# Side-chain preferences of a minibinder against a DUF3263 protein

A phenylalanine on one of the target's helices lay at the centre of the binding site, with nonpolar side chains beside it and prolines, glutamines and charged residues around the rim. The target was a DUF3263 domain-containing protein from Streptomycetaceae, possibly a single domain of a larger protein, and the binder was a 79-residue minibinder.

Target sequence: MSDERPRSGSDENPLSGAAASAAGAGGEPGGAEPGSGSGRELSERDRAVLDIAGRTWTGPGPRERAIRERLDLSPTAYFQLLNALIDDPRALRHAPVTVNRLRAERDRQRAAR

Starting binder sequence: MTEEQKQRVLDFLAQFIYSPNKEELESYTITINGKTFSYKDLSELISEFNDAFLSGSPSELEEVADKLFEKIEKLEEEQ

In silico complex, binder last:
Amino acid sequence: MSDERPRSGSDENPLSGAAASAAGAGGEPGGAEPGSGSGRELSERDRAVLDIAGRTWTGPGPRERAIRERLDLSPTAYFQLLNALIDDPRALRHAPVTVNRLRAERDRQRAAR
Amino acid sequence: MTEEQKQRVLDFLAQFIYSPNKEELESYTITINGKTFSYKDLSELISEFNDAFLSGSPSELEEVADKLFEKIEKLEEEQ
């Protein structure tokens, strides 16, 4: 099936105007709490990223397998995601102990220069 | 080094960014072309790698990784 975008002004149903046009243009001007599309809860993947980071592993091997099997990520990609995620306030609310520990570890590495 | 070997090195090093336990690092090695390299062999480059990784800059990370790969290849040729 071709993946083409027809651009015709066919307007059969002006009344149905149920243009599910995404109003979620990002940006949260109002602070409306449940937010449509952004600022909601973390995705299931992001929660799993934090769950893996908060666990005690017997070594990096078992952790790497969990990352690959549960998330379908390489270790490099996983830790890049984790690095960005721990600065997200939603991550701090979801896993405060894990996020605070990881931030402290990052700060120690930077201070050791 | 092959591209697969390079990726294995990157994946190996990435696992220590948030867990720099010195005892764990001393026990960890990577083997490439039959030669084994320890944390001590690569320690200065590991520090640069961590800094580049945490910066989020793909170009900085690539530059440090290239230096790391060159050091590994040189160590393979030397005794």

All structures and binding effects described here were computed, and none was measured in a laboratory.

In the starting model, the binder's first helix placed D11 against target P75 and T76, and Q15 against target P60 and R63. Binder Y18, in the following loop, lay among target F79, L82, N83, I86, L102 and R106. The second helix contributed F53 and L54. Mutations always refer to the binder, and each variant was compared with its parent sequence, the best design up to that point.

## The binder surface around target F79

The first variant combined F53Y and L54I in the second helix, and the model judged it less likely to bind. In the parent, binder F53 had rested against target F79 and Q80, and L54 against target R106. The variant could not be placed on the target with confidence. A hydroxyl on the ring or a branch nearer the backbone may have disturbed the fit, but the two effects could not be separated.

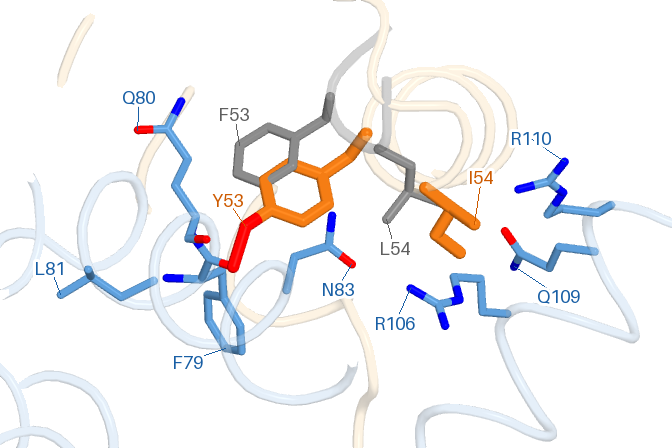
Binder mutations F53Y and L54I near target F79, Q80 and R106, with old side chains in gray, new ones in orange and target residues in blue. The close-ups each come from a single predicted structure, whose polar contacts are dashed; a bond that most other predictions lack is treated as absent in the text.

With A14P in the first helix and L61F in the third, predicted affinity fell. Binder A14 had grazed target P75, T76 and F79, while L61 had only brushed target Q80. No reliable complex emerged for the variant. Proline lacks the backbone NH that a helix uses for hydrogen bonding, which made it a plausible cause, although the bulkier residue at 61 could also have contributed.

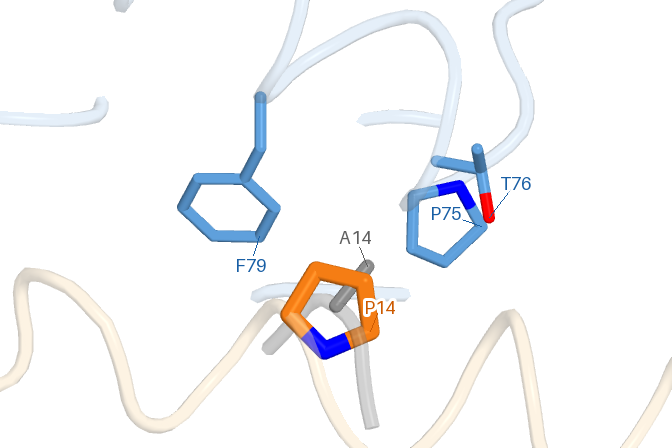
Binder mutation A14P beside target P75, T76 and F79.

P20N, in the loop after the first helix, was predicted to be harmful. Neither residue kept a consistent contact with the target, so the contacts offered no explanation. The proline may have helped to hold the shape of the loop carrying binder Y18. The starting sequence remained the parent.

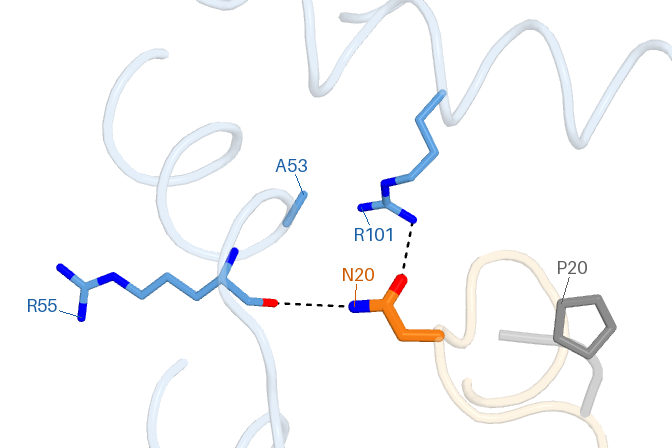
Binder mutation P20N with target A53, R55 and R101, the old binder superimposed on the new pose.

## The region facing target Q80 and N83

P58Q, in the third helix, gave a better predicted binder. The proline had made no lasting contact, whereas the glutamine just reached target Q80. Elsewhere, binder Y18 lost its packing against target R106. So light a new contact explained little, although a flexible amide would be expected to suit this polar edge. P58Q was carried forward.

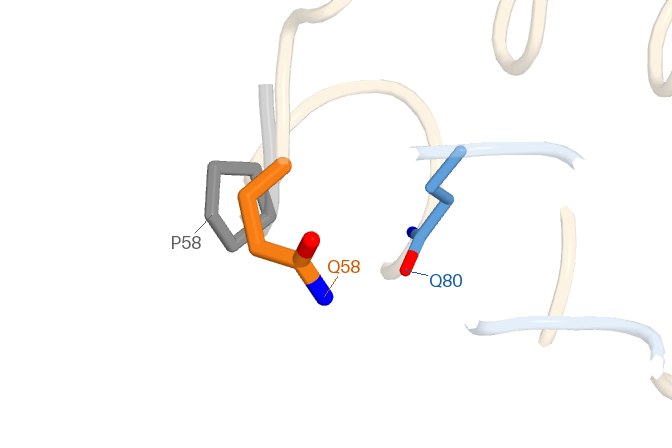
Binder mutation P58Q beside target Q80.

The modelled interaction became weaker with G56A, in the loop between the second and third helices. Both residues lightly touched target N83, so the difference was not apparent from the contacts. Glycine can adopt backbone angles that are unfavorable for alanine, and this turn may have needed that freedom.

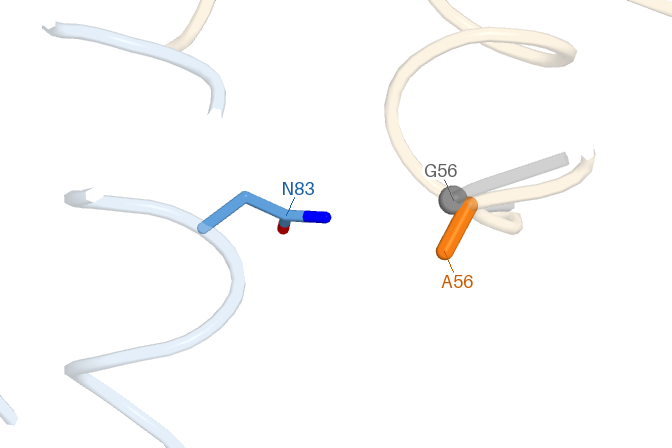
Binder mutation G56A beside target N83.

Y18F removed a hydroxyl from the loop's aromatic residue, and predicted affinity rose. The tyrosine had packed against target F79, L82, I86, L102 and E105 and hydrogen-bonded to N83. The phenylalanine kept the contacts with the nonpolar residues, gave up E105 and the hydrogen bond, and packed against N83 and R106. Burying a hydroxyl costs its interactions with water, and in this largely hydrophobic pocket the bond to N83 apparently did not repay that cost. F18 joined Q58 in the parent sequence.

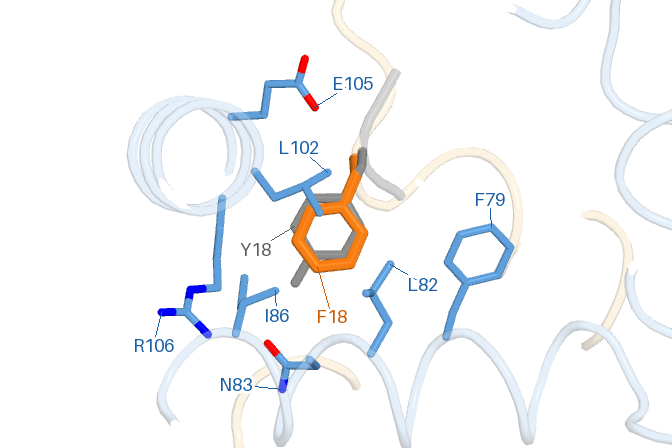
Binder mutation Y18F among target F79, L82, N83, I86, L102, E105 and R106.

## The first helix against target P60 to T76

Q15E made the binder less likely to bind, by the model. The glutamine had packed against target P60, P75 and F79, with a hydrogen bond to E64 and a backbone hydrogen bond to R63. Glutamate kept the proline contacts and the backbone bond and formed a salt bridge with R63. However, it lost F79 and brought its negative charge close to E64. That repulsion, together with the cost of partly burying a charge, probably outweighed the salt bridge.

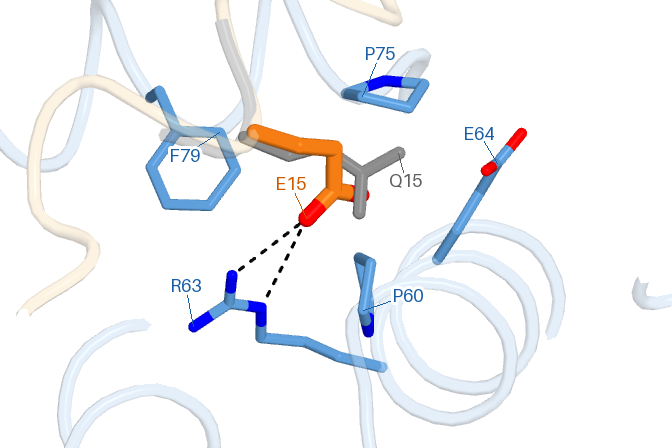
Binder mutation Q15E with target P60, R63, E64, P75 and F79.

When Q15M was paired with F53L, the modelled interaction became stronger. Methionine gave up the glutamine's hydrogen bond to target E64 and its contact with F79, but lay along target P60, R63, E64 and P75 and preserved the backbone bond to R63. A flexible, nonpolar chain plausibly suited the proline rings and the aliphatic stems of the charged residues. Binder L53 met target F79 and Q80, as F53 had.

Neighboring residues adjusted as well. Binder Y28 gained a hydrogen bond to target E64, binder I17 settled against target F79, binder A14 moved from target T76 to P75, and binder F18 lost target N83. Neither mutation could be credited alone, and both entered the parent sequence.

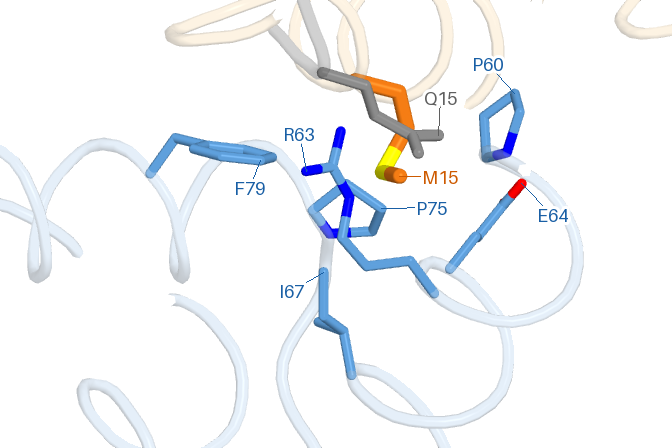
Binder mutation Q15M with target P60, R63, E64, I67, P75 and F79.

Predicted affinity fell sharply with D11S. The aspartate had formed a salt bridge with target R68, packed against P75 and hydrogen-bonded to both the backbone and side chain of T76. Serine merely skimmed target E64 and P75. The binder shifted, its L10 losing a backbone bond to target T76 and its M15 losing packing against target R63 and E64, and new contacts elsewhere did not compensate. Target T76 lay near the start of a helix, where exposed backbone NH groups favor a carboxylate. Serine was probably too short, and lacked the charge, to take over this role.

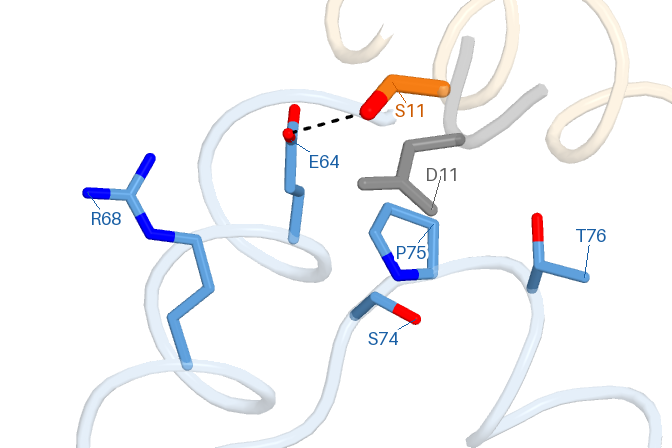
Binder mutation D11S with target E64, R68, S74, P75 and T76.

The A14G variant was a poorer predicted binder. The alanine methyl group had rested on target P75, while glycine made only a glancing contact with F79. Binder L10 and L61 picked up contacts with target L15, near its N-terminus, without offsetting the change. Lost packing and glycine's low helix propensity could each have played a part.

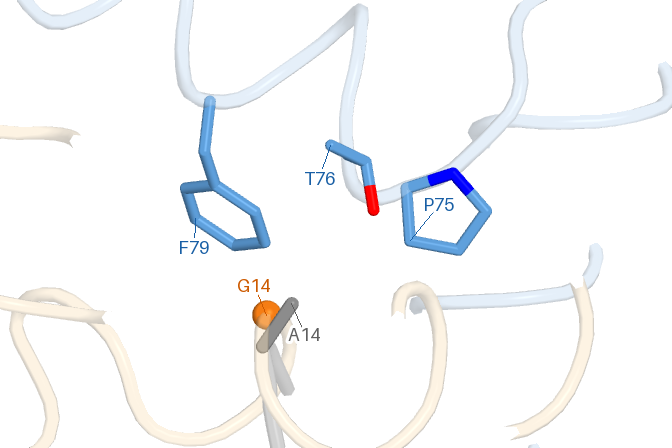
Binder mutation A14G near target P75, T76 and F79.

A14V, at the same position, was predicted to be harmless but brought no clear gain. Valine extended the packing from target P75 to T76 and F79. At the same time, binder L10 lost its backbone bond to target T76 and binder F18 lost contact with target I86. The extra bulk seemed to trade some contacts for others, and the parent kept A14.

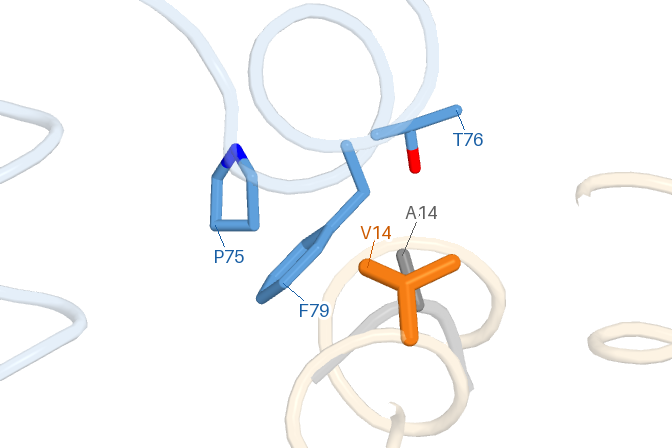
Binder mutation A14V near target P75, T76 and F79.

## The loop after the first helix and its neighbors

E24I together with Q58P left predicted affinity essentially unchanged. Loop position 24 had no persistent target contact with either side chain. Restoring proline at 58 removed the hydrogen bond that binder Q58 by then made to target Q80, while binder S19 gained one to target R63. Either the changes offset each other or Q58 mattered little in this background. Neither mutation was retained.

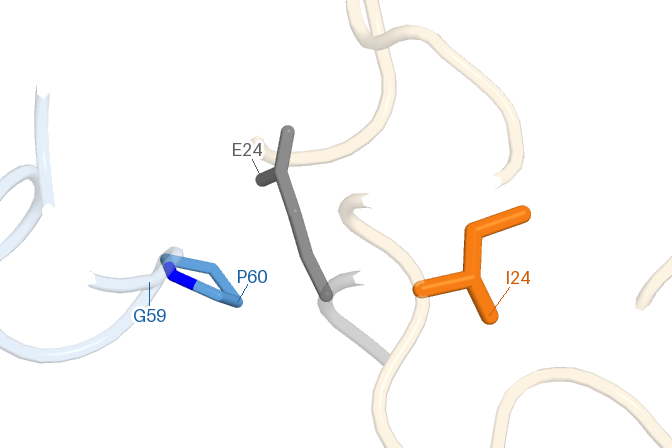
Binder mutation E24I near target G59 and P60.

With F18L, the modelled interaction became much weaker. Phenylalanine had reached target F79, L82, I86, L102 and R106, whereas leucine lay only against E105 and R106. Binder L61 also lost target Q80. Hydrophobicity alone thus appeared insufficient, and the pocket seemed to need the reach and flat surface of an aromatic ring.

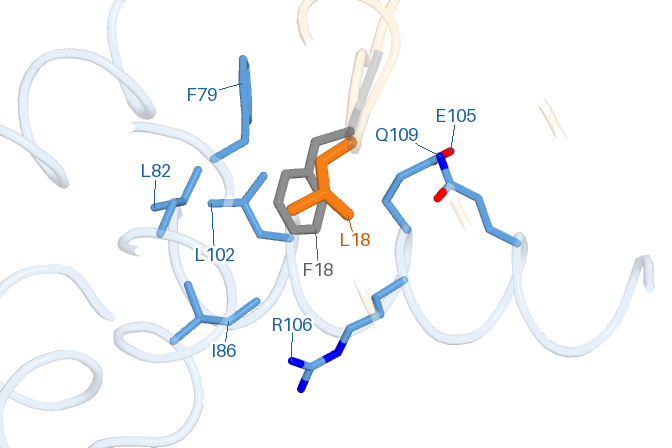
Binder mutation F18L with target F79, L82, I86, L102, E105, R106 and Q109.

M15N was predicted to be very harmful. Of the methionine's packing against target P60, R63, E64 and P75, asparagine retained only P60, though it kept the backbone bond to R63 and hydrogen-bonded to E64. Binder Y28 lost its own bond to target E64, and binder D51 its bond to target Q109. The short amide probably could not span the surface that methionine and glutamine had covered.

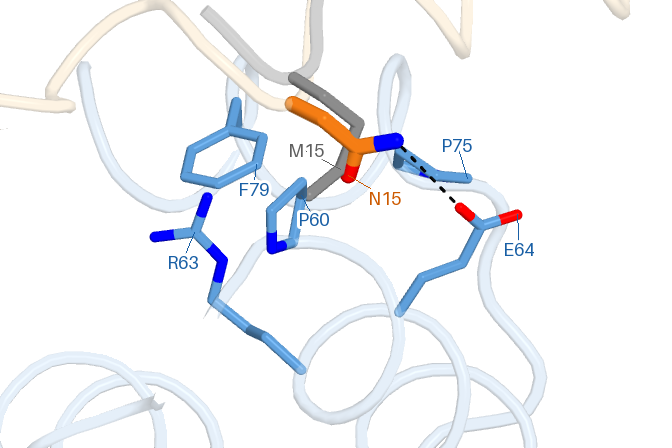
Binder mutation M15N with target P60, R63, E64, P75 and F79, the old binder superimposed on the new pose.

The combination of D11P and F49L was far less likely to bind, according to the model. Binder D11 had engaged target R68, P75 and T76, while F49 in the second helix had only grazed target T76. The variant's position on the target was uncertain. Loss of the carboxylate was consistent with the D11S result, but a proline-distorted helix or the smaller residue at 49 could have added to the effect.

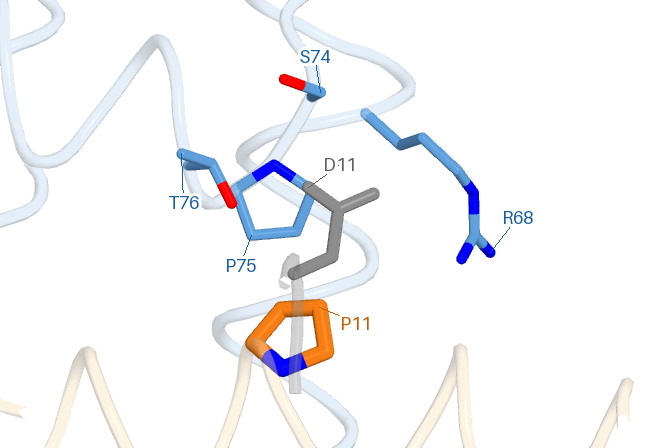
Binder mutation D11P with target R68, S74, P75 and T76.

M15Y produced a much poorer predicted binder. No trustworthy arrangement was found, so its contacts could not be compared with those of methionine. The wide, rigid ring may not have fitted between target P60, R63, E64 and P75, where an unbranched chain could bend.

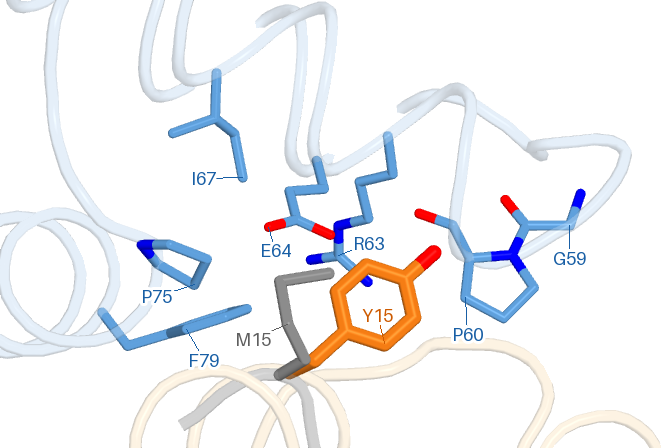
Binder mutation M15Y with target G59, P60, R63, E64, I67, P75 and F79.

For I17Y, predicted affinity dropped steeply. Isoleucine had packed against target F79. Tyrosine instead packed against and hydrogen-bonded to target N83, and its backbone bonded to Q109. Meanwhile binder D51 lost its hydrogen bond to target Q109 and its packing against R113, and binder L54 lost its backbone bond to target R110. The larger side chain may have crowded the second helix while giving up the nonpolar contact with F79.

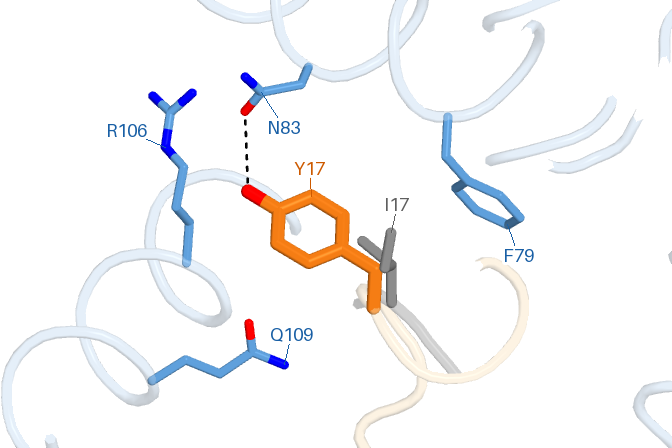
Binder mutation I17Y with target F79, N83, R106 and Q109.

## What the target wants from a binder

The best design carried Q15M, Y18F, F53L and P58Q. It was a far better predicted binder than the starting sequence, and its interface was modelled with confidence.

Final binder sequence: MTEEQKQRVLDFLAMFIFSPNKEELESYTITINGKTFSYKDLSELISEFNDALLSGSQSELEEVADKLFEKIEKLEEEQ

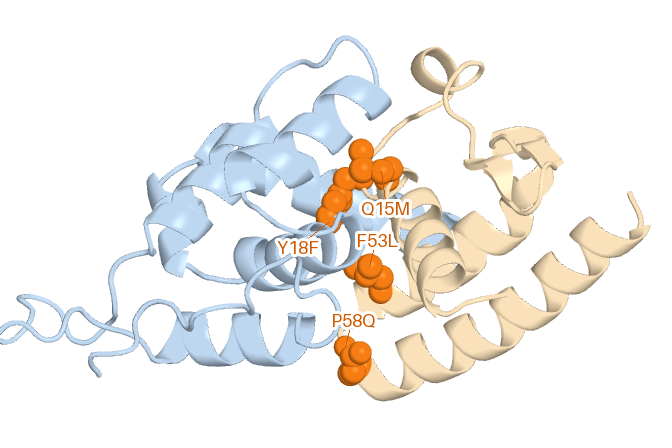
The final complex, with the target in pale blue, the binder in pale orange and side chains that differ from the start as orange spheres.

The predictions favored an aspartate at binder position 11 to engage target R68 and T76, and a long, flexible, uncharged side chain at 15, such as methionine, to cover target P60, R63, E64 and P75. At 18 they favored phenylalanine, ahead of tyrosine and well ahead of leucine, for the pocket formed by target F79, L82, I86 and L102. Isoleucine at 17 suited target F79, and alanine or valine at 14 suited target P75.

Binder L53 and L54 covered the stretch from target F79 to R110, and binder D51 paired with target R113, although none was mutated in isolation. Support for binder Q58, facing target Q80, was mixed.

The model disfavored an acidic, short or aromatic residue at binder position 15, serine at 11, glycine at 14, tyrosine at 17, and the tested replacements of loop residues P20 and G56. Prolines in the first helix also fared poorly, though only paired mutations tested them. Overall, the predictions favored a well-placed carboxylate and closely fitted nonpolar side chains over new polar contacts made at the expense of packing.